The target is the flagellar protein FliT from Larsenimonas.

Target sequence: MNANVTPRACYQALHKTTEALLSAAREGRFEELTERQQAYQRAFDRVAAIDTALGEADKQFEGKDELIRDVLAMNSELTRLIKEARTSLDKDTAGQQRTDKARLAYLSQSS

Starting nanobody, numbered sequentially along the chain: DVQLVESGGGLVQPGGSLRLSCAASESFIPGNNMAWYRQGPGEQRELVAVILPSGEALYADSVKGRFTISRDNAKNMVYLLMSNLRPEDTAVYYCNRSNRDPWGQGTQVTVSS

Co-folded model of the target and the binder:
């Protein structure tokens, strides 16, 4: 409930949850997508909150841009895989991933 | 266009409690992340706590376990319940949804014996 507020930890959790979601999609483990999408969304919401709440100097950390680029690349691949799979989750998951890509691009640009 | 009004500050003894309130015009609070900041004498404004629309809260280490951020979206209000106050908590407290303009006047909290 009361988590420590560091931008690095929040971004690392976003990266990890994105990886887990992509891994499930790549390996055809579609029964896991709903739970993993929810974990991803919670991590994304925390990143967005902390990034907008902190000043420019305080929200920067070494490797942030590379981490964001990695997440964007994984989201692009995930969108492609979900669209191809045509599961009951693909529209909701793919739509959310496209929206999150726009948000991440904005956050990266405003830094 | 947007007004932020912080209230509930005051003079309190160490170990005491206060509840700060943040009122905002329009739909500034519902659906948005909200945060409390504080600025001590000669210091930069620092993040104290963040509350997400889901109700999940994030806290600075210095206040973790002592402060509770909460929201009431129907009343367009955000609160900061401060417990076990220490002299180092003395500051002007501000609410906002981001570390950018606009800012309210803040509310002064002074913890002193």
């Amino acid at each position: 409930m009361n988590a420590n507020v560091t931008p690095r930890a929040c971004y690392q959790a976003l990266h990890k949850t994105t990886e887990a979601l992509l891994s499930a999609a790549r390996e055809g483990r579609f029964e896991e997508l709903t739970e993993r999408q929810q974990a991803y969304q919670r991590a994304f919401d925390r990143v967005a909150a902390i990034d907008t709440a902190l000043g420019e100097a305080d929200k920067q950390f070494e490797g942030k841009d590379e981490l964001i680029r990695d997440v964007l690349a994984m989201n692009s691949e995930l969108t492609r895989l979900i669209k191809e799979a045509r599961t009951s989750l693909d529209k909701d998951t793919a739509g959310q991933q496209r929206t999150d890509k726009a948000r991440l691009a904005y956050l990266s640009q405003s830094s | 266009d947007v007004q932020l009004v912080e209230s509930g500050g005051g003079l309190v003894q160490p170990g005491g409690s206060l509840r700060l309130s943040c009122a905002a015009s329009e739909s500034f609070i519902p659906g948005n992340n909200m945060a409390w900041y504080r600025q001590g004498p000669g210091e930069q404004r620092e993040l104290v706590a963040v509350i997400l629309p889901s109700g999940e809260a994030l806290y600075a280490d210095s206040v973790k376990g002592r402060f509770t951020i909460s929201r009431d979206n129907a009343k367009n209000m955000v609160y900061l319940l401060m417990s076990n106050l220490r002299p180092e908590d003395t500051a002007v407290y501000y609410c906002n949804r981001s570390n950018r303009d606009p800012w309210g006047q803040g509310t002064q909290v002074t913890v002193s014996s």

All structures and binding effects here are computed estimates, and only experiments could confirm them.

Problem: The first round makes N32K and L52A in the binder. N32 in CDR1 has no lasting contact, while L52 in CDR2 rests on the target's helical D45, R46 and A49. What happens?

Solution: Computed binding goes down, and no reliable pose emerges. Alanine may leave too little surface against the helix, though N32K could contribute. The starting design remains the current lead.

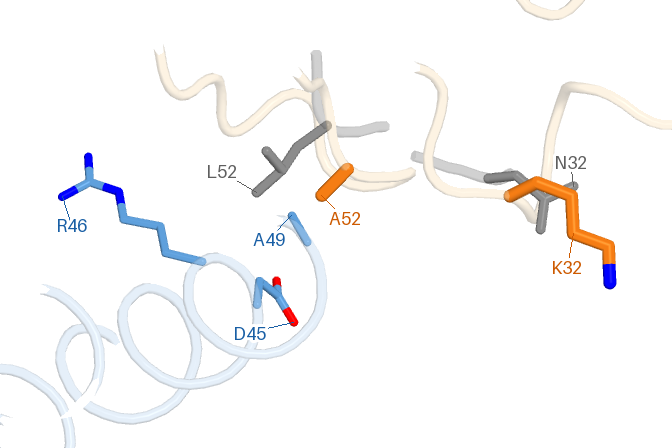
L52A and N32K near target D45, R46 and A49, with old side chains gray, new ones orange and target residues blue. Only one of the repeated predictions is pictured each time, with dashes for its possible hydrogen bonds; the description keeps to bonds found in a majority of the models.

Problem: Binder Y59 in CDR2 touches target N2, and N99 in CDR3 touches target L54. How do Y59F and N99H fare?

Solution: Computed binding goes up, making this the current lead. F59 forms backbone-to-backbone hydrogen bonds with target A3 and V5. H99 hydrogen-bonds to the backbone of target T52 and L54 and lies against L54 and G55. Better anchoring in both places probably helps, but the credit is shared.

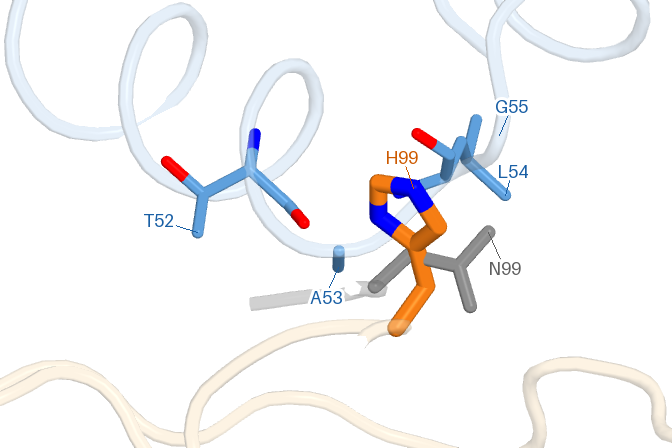
N99H beside target T52, A53, L54 and G55.

Problem: Binder A57 in CDR2 grazes target M1, N2 and A3, while F59 pairs with the backbone of A3 and V5. What follows from A57L and F59V?

Solution: Computed binding goes down, and both are dropped. L57 reaches target N2, but V59 keeps only the V5 pairing, and binder D61 loses its hydrogen bond to target N4. The hold on the target's N-terminus seems to loosen.

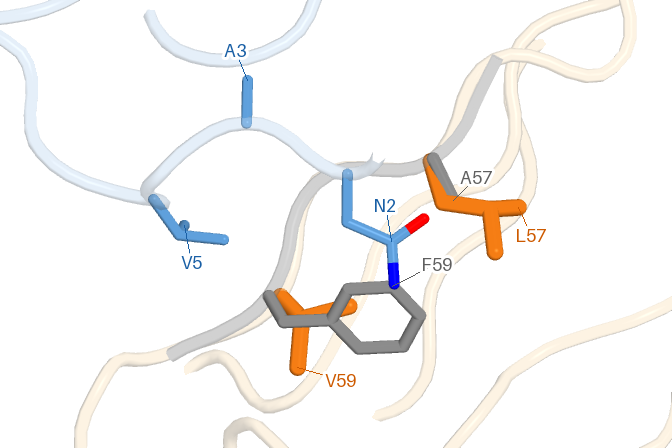
F59V and A57L near target N2, A3 and V5.

Problem: Binder E56 in CDR2 forms a salt bridge with target R46, and H99 holds target T52, L54 and G55. What do E56W and H99Y do?

Solution: They send computed binding sharply down, with no dependable pose. Tryptophan cannot form the salt bridge, and tyrosine may fit the target loop poorly. The current lead stands.

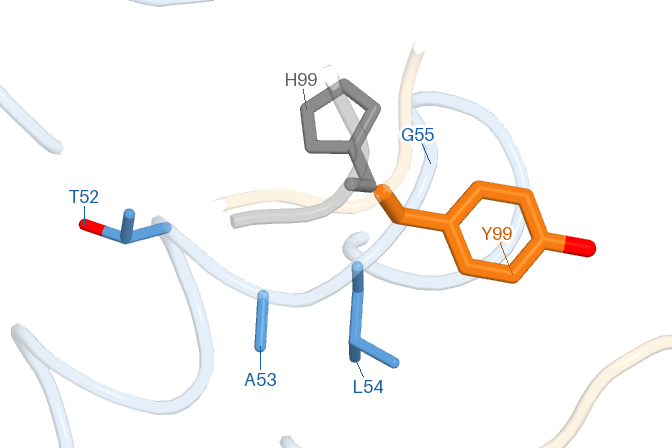
H99Y beside target T52, A53, L54 and G55.

Problem: In CDR3, binder R97 and S98 only brush target T52. What is the effect of R97L and S98P?

Solution: Computed binding goes far down, the pose becomes uncertain, and neither is kept. Such light contacts explain little. Proline restricts the backbone and removes an amide hydrogen, so it may distort the loop carrying H99.

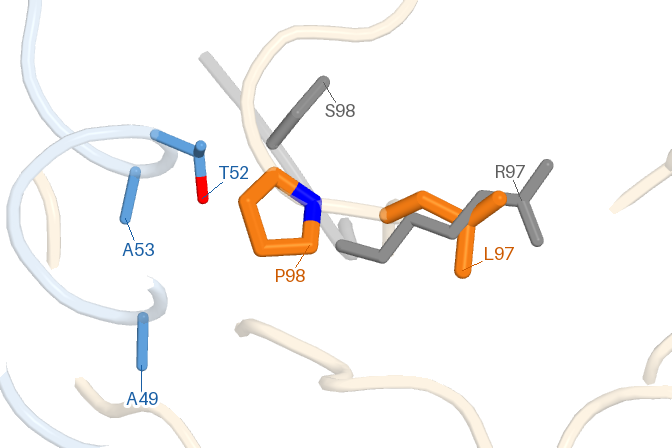
S98P and R97L near target A49, T52 and A53.

Problem: Binder N33 in CDR1 sits on target A49, and L52 covers D45, R46 and A49. How does the design respond to N33S and L52Q?

Solution: Down goes computed binding, by a large margin and without a credible pose. A shorter residue at 33 and a polar one at 52 may cover the target's small, nonpolar A49 poorly. The current lead is unchanged.

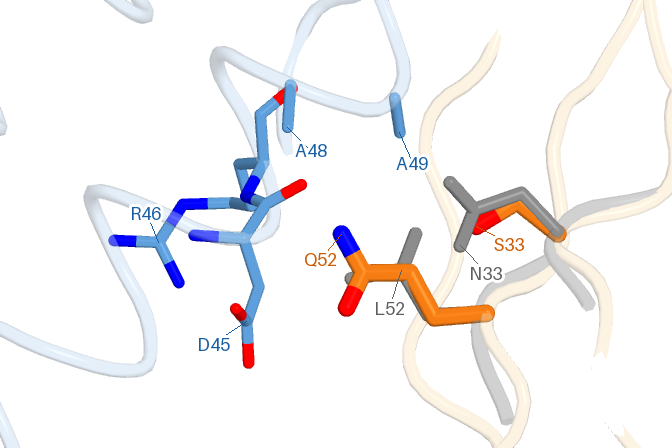
L52Q and N33S, overlaid on the earlier pose, near target D45, R46 and A49.

Problem: This round tries E56D and H99R, at the salt bridge to target R46 and the contact with target T52, L54 and G55. Which way does it go?

Solution: Computed binding holds about level, so neither is adopted. D56 keeps the bridge, and R99 lies along target A53, L54 and G55 without histidine's hydrogen bonds. Binder L58 gains target N4, while L52 loses R46. Gains and losses may cancel.

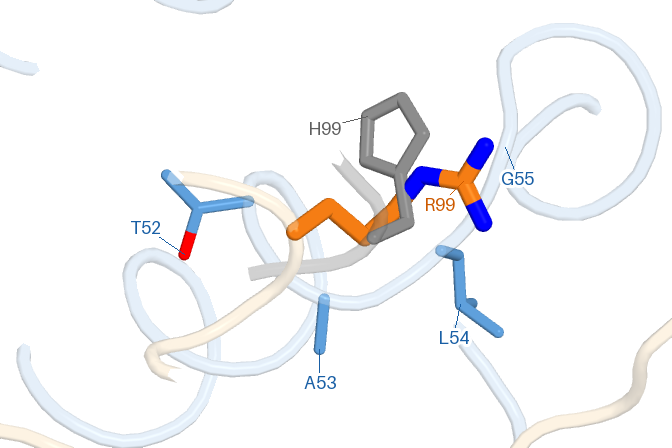
H99R beside target T52, A53, L54 and G55.

Problem: What if E56D is paired with L52I, changing the binder's bridge to target R46 along with the leucine over D45, R46 and A49?

Solution: Computed binding goes up, and both enter the current lead. I52 covers the same residues, D56 keeps the bridge, and binder L58 and K64 now touch target N4. Preserving the chemistry while adjusting the shapes may seat the binder more snugly.

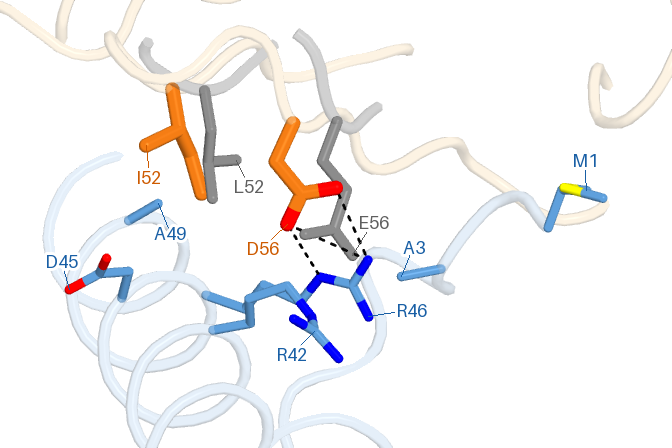
L52I and E56D near target D45, R46 and A49.

Problem: Binder L58 in CDR2 nestles among target A3, N4, V5, R46 and I50, while F59 touches N2 and pairs with A3 and V5. What comes of L58F and F59H?

Solution: Computed binding goes steeply down, and both are discarded. F58 reaches target A49 but leaves A3 and N4, H59 loses the backbone pairing, and binder K64 loses its hydrogen bond to target N2. New contacts from binder Y37 and H99 apparently cannot offset a looser N-terminus.

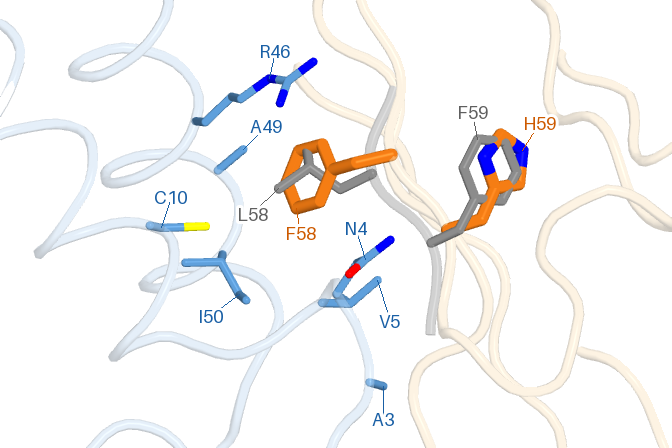
L58F and F59H among target A3, N4, V5, R46, A49 and I50.

Problem: Binder A57 lightly touches target A3 and R46, and F59 pairs with A3 and V5. Where do A57N and F59I take us?

Solution: Computed binding stays about the same, as does the current lead. N57 only skims target R46, and I59 loses the backbone pairing. Binder L58 trades target N4 for C10, and K64 loses its N2 hydrogen bond and N4 contact. The contacts do not explain why these losses cost so little.

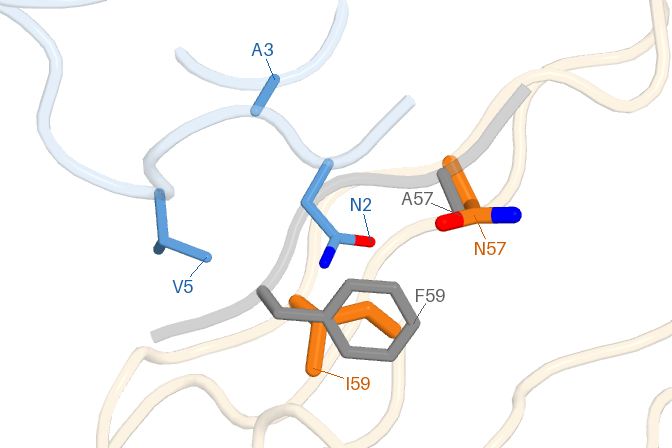
F59I and A57N near target N2, A3 and V5.

Problem: Binder D56 pairs with target R46, and H99 lies on L54 and G55, hydrogen-bonding to the L54 backbone. What about D56S and H99Y?

Solution: Computed binding goes a long way down, so neither stays. The binder shifts pose: S56 touches target F44 and hydrogen-bonds to D45, while Y99 just reaches S76. As with E56W and H99Y, losing the charge and the histidine together seems to unseat it.

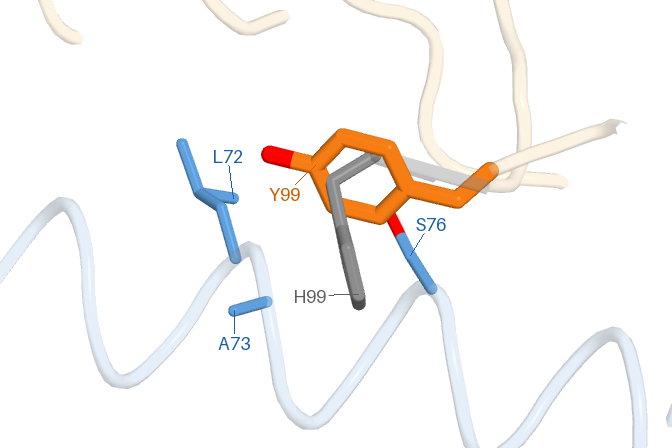
H99Y near target L72, A73 and S76, with the old binder overlaid on the new pose.

Problem: Binder P30 in CDR1 has no persistent contact, and S98 brushes target T52 and A53. What do P30R and S98R bring?

Solution: Computed binding goes up, giving a new current lead. R30 makes no stable contact and R98 only grazes target T52, so the effect may be indirect. Binder Y37 now packs against target A53 and H99 regains its backbone pairing with T52, although K64 stops packing against N2.

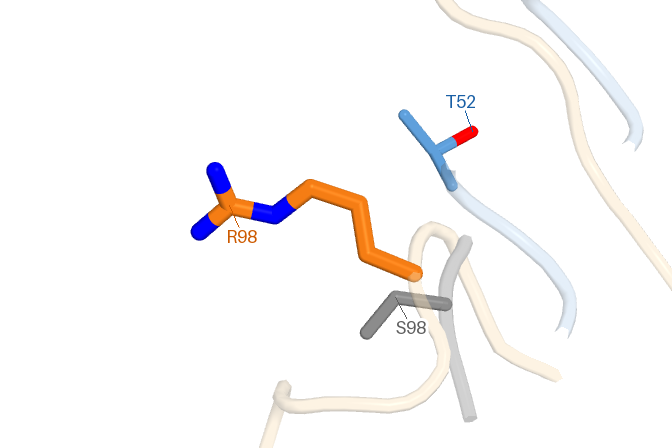
S98R beside target T52.

Problem: Binder L58 lies between the target's N-terminal residues and R46 and I50, while R98 grazes T52. How do L58F and R98S compare with the current lead?

Solution: Computed binding goes strongly down, and both are set aside. F58 again gains target A49 and loses N4, while S98 still grazes T52. Both designs with F58 fare poorly, suggesting that the ring is too bulky, though it is never tested alone.

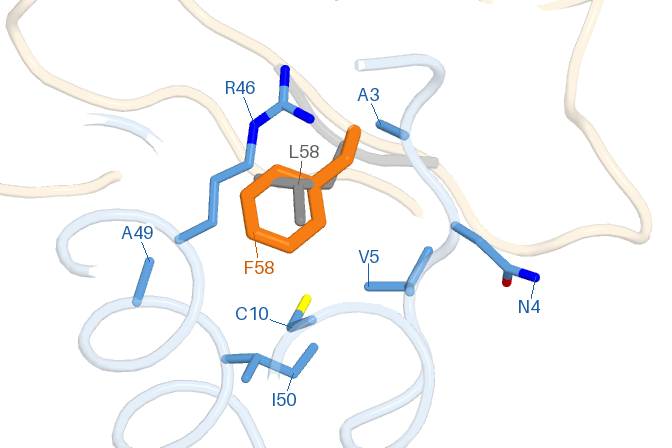
L58F among target A3, N4, V5, R46, A49 and I50.

Problem: Binder R98 is at the edge of target T52, while H99 pairs with its backbone and covers L54 and G55. What results from R98N and H99W?

Solution: The pair drives computed binding far down, leaving no trustworthy pose and the current lead in place. Like tyrosine, tryptophan may be too broad and rigid for a site that accommodates flexible arginine, but R98N could also matter.

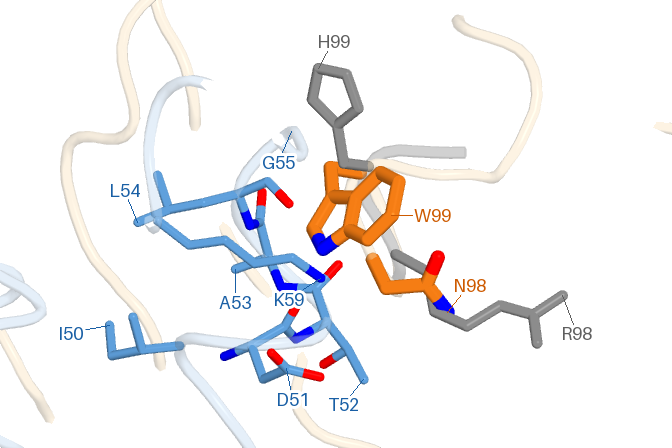
H99W and R98N, overlaid on the earlier pose, near target T52, L54 and G55.

Problem: Binder I52 covers target D45, R46 and A49, and L58 links A3, N4 and V5 with R46 and I50. What is the effect of I52Y and L58T?

Solution: Computed binding goes markedly down, with no settled pose, and neither is retained. Tyrosine may crowd the helix, while the smaller, polar threonine may underfill the space beside target V5 and I50.

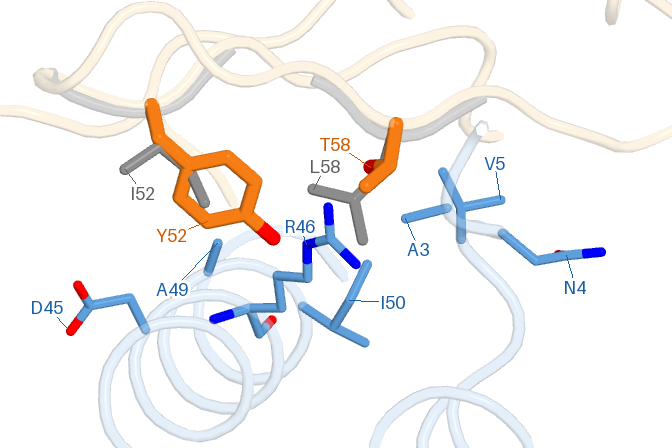
I52Y and L58T, overlaid on the earlier pose, near target V5, D45, R46, A49 and I50.

Problem: Binder P53 in CDR2 has no regular contact, and R100 in CDR3 lies near the like-charged target K59. What happens with P53I and R100K?

Solution: Computed binding goes up, and both are kept. Neither new residue steadily touches the target, but binder K64 packs against target N2 again. Lysine is still positive yet may sit farther from target K59, and replacing proline may relax CDR2. Neither idea is tested separately.

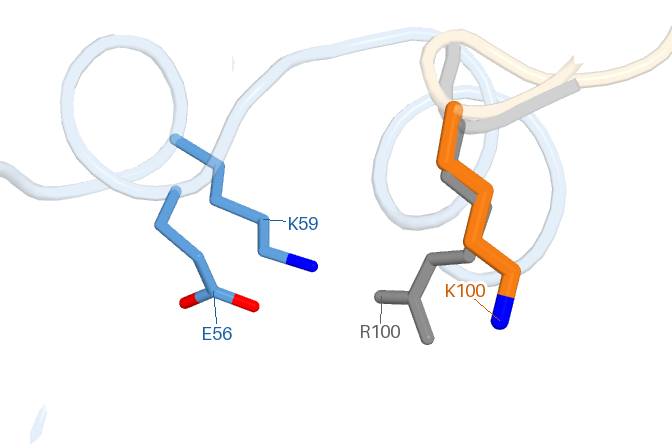
R100K near target E56 and K59.

This design is the overall best, with computed binding far above the start and a confidently predicted interface. It carries P30R, L52I, P53I, E56D, Y59F, S98R, N99H and R100K.

Final sequence: DVQLVESGGGLVQPGGSLRLSCAASESFIRGNNMAWYRQGPGEQRELVAVIIISGDALFADSVKGRFTISRDNAKNMVYLLMSNLRPEDTAVYYCNRRHKDPWGQGTQVTVSS

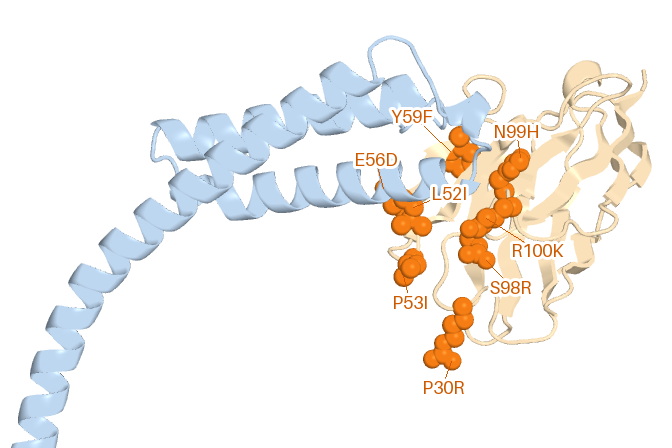
The final complex, with the target pale blue, the binder pale orange and side chains that differ from the start as orange spheres.

So what does FliT want from a binder? Along its helix, the predictions favor a branched aliphatic residue at binder position 52, N33 against target A49, and an acid at 56 facing target R46. At the target's N-terminus, they favor leucine at 58 and phenylalanine at 59, whose backbone pairs with A3 and V5, supported by framework D61 and K64. Around target T52 to G55, they favor histidine at 99, with framework Y37 and L47 against A53.

Since every substitution comes with a partner, the cautions are inferences. The predictions argue against small, polar or aromatic residues at binder position 52, phenylalanine or threonine at 58, losing the charge at 56, proline at 98, and tyrosine or tryptophan at 99.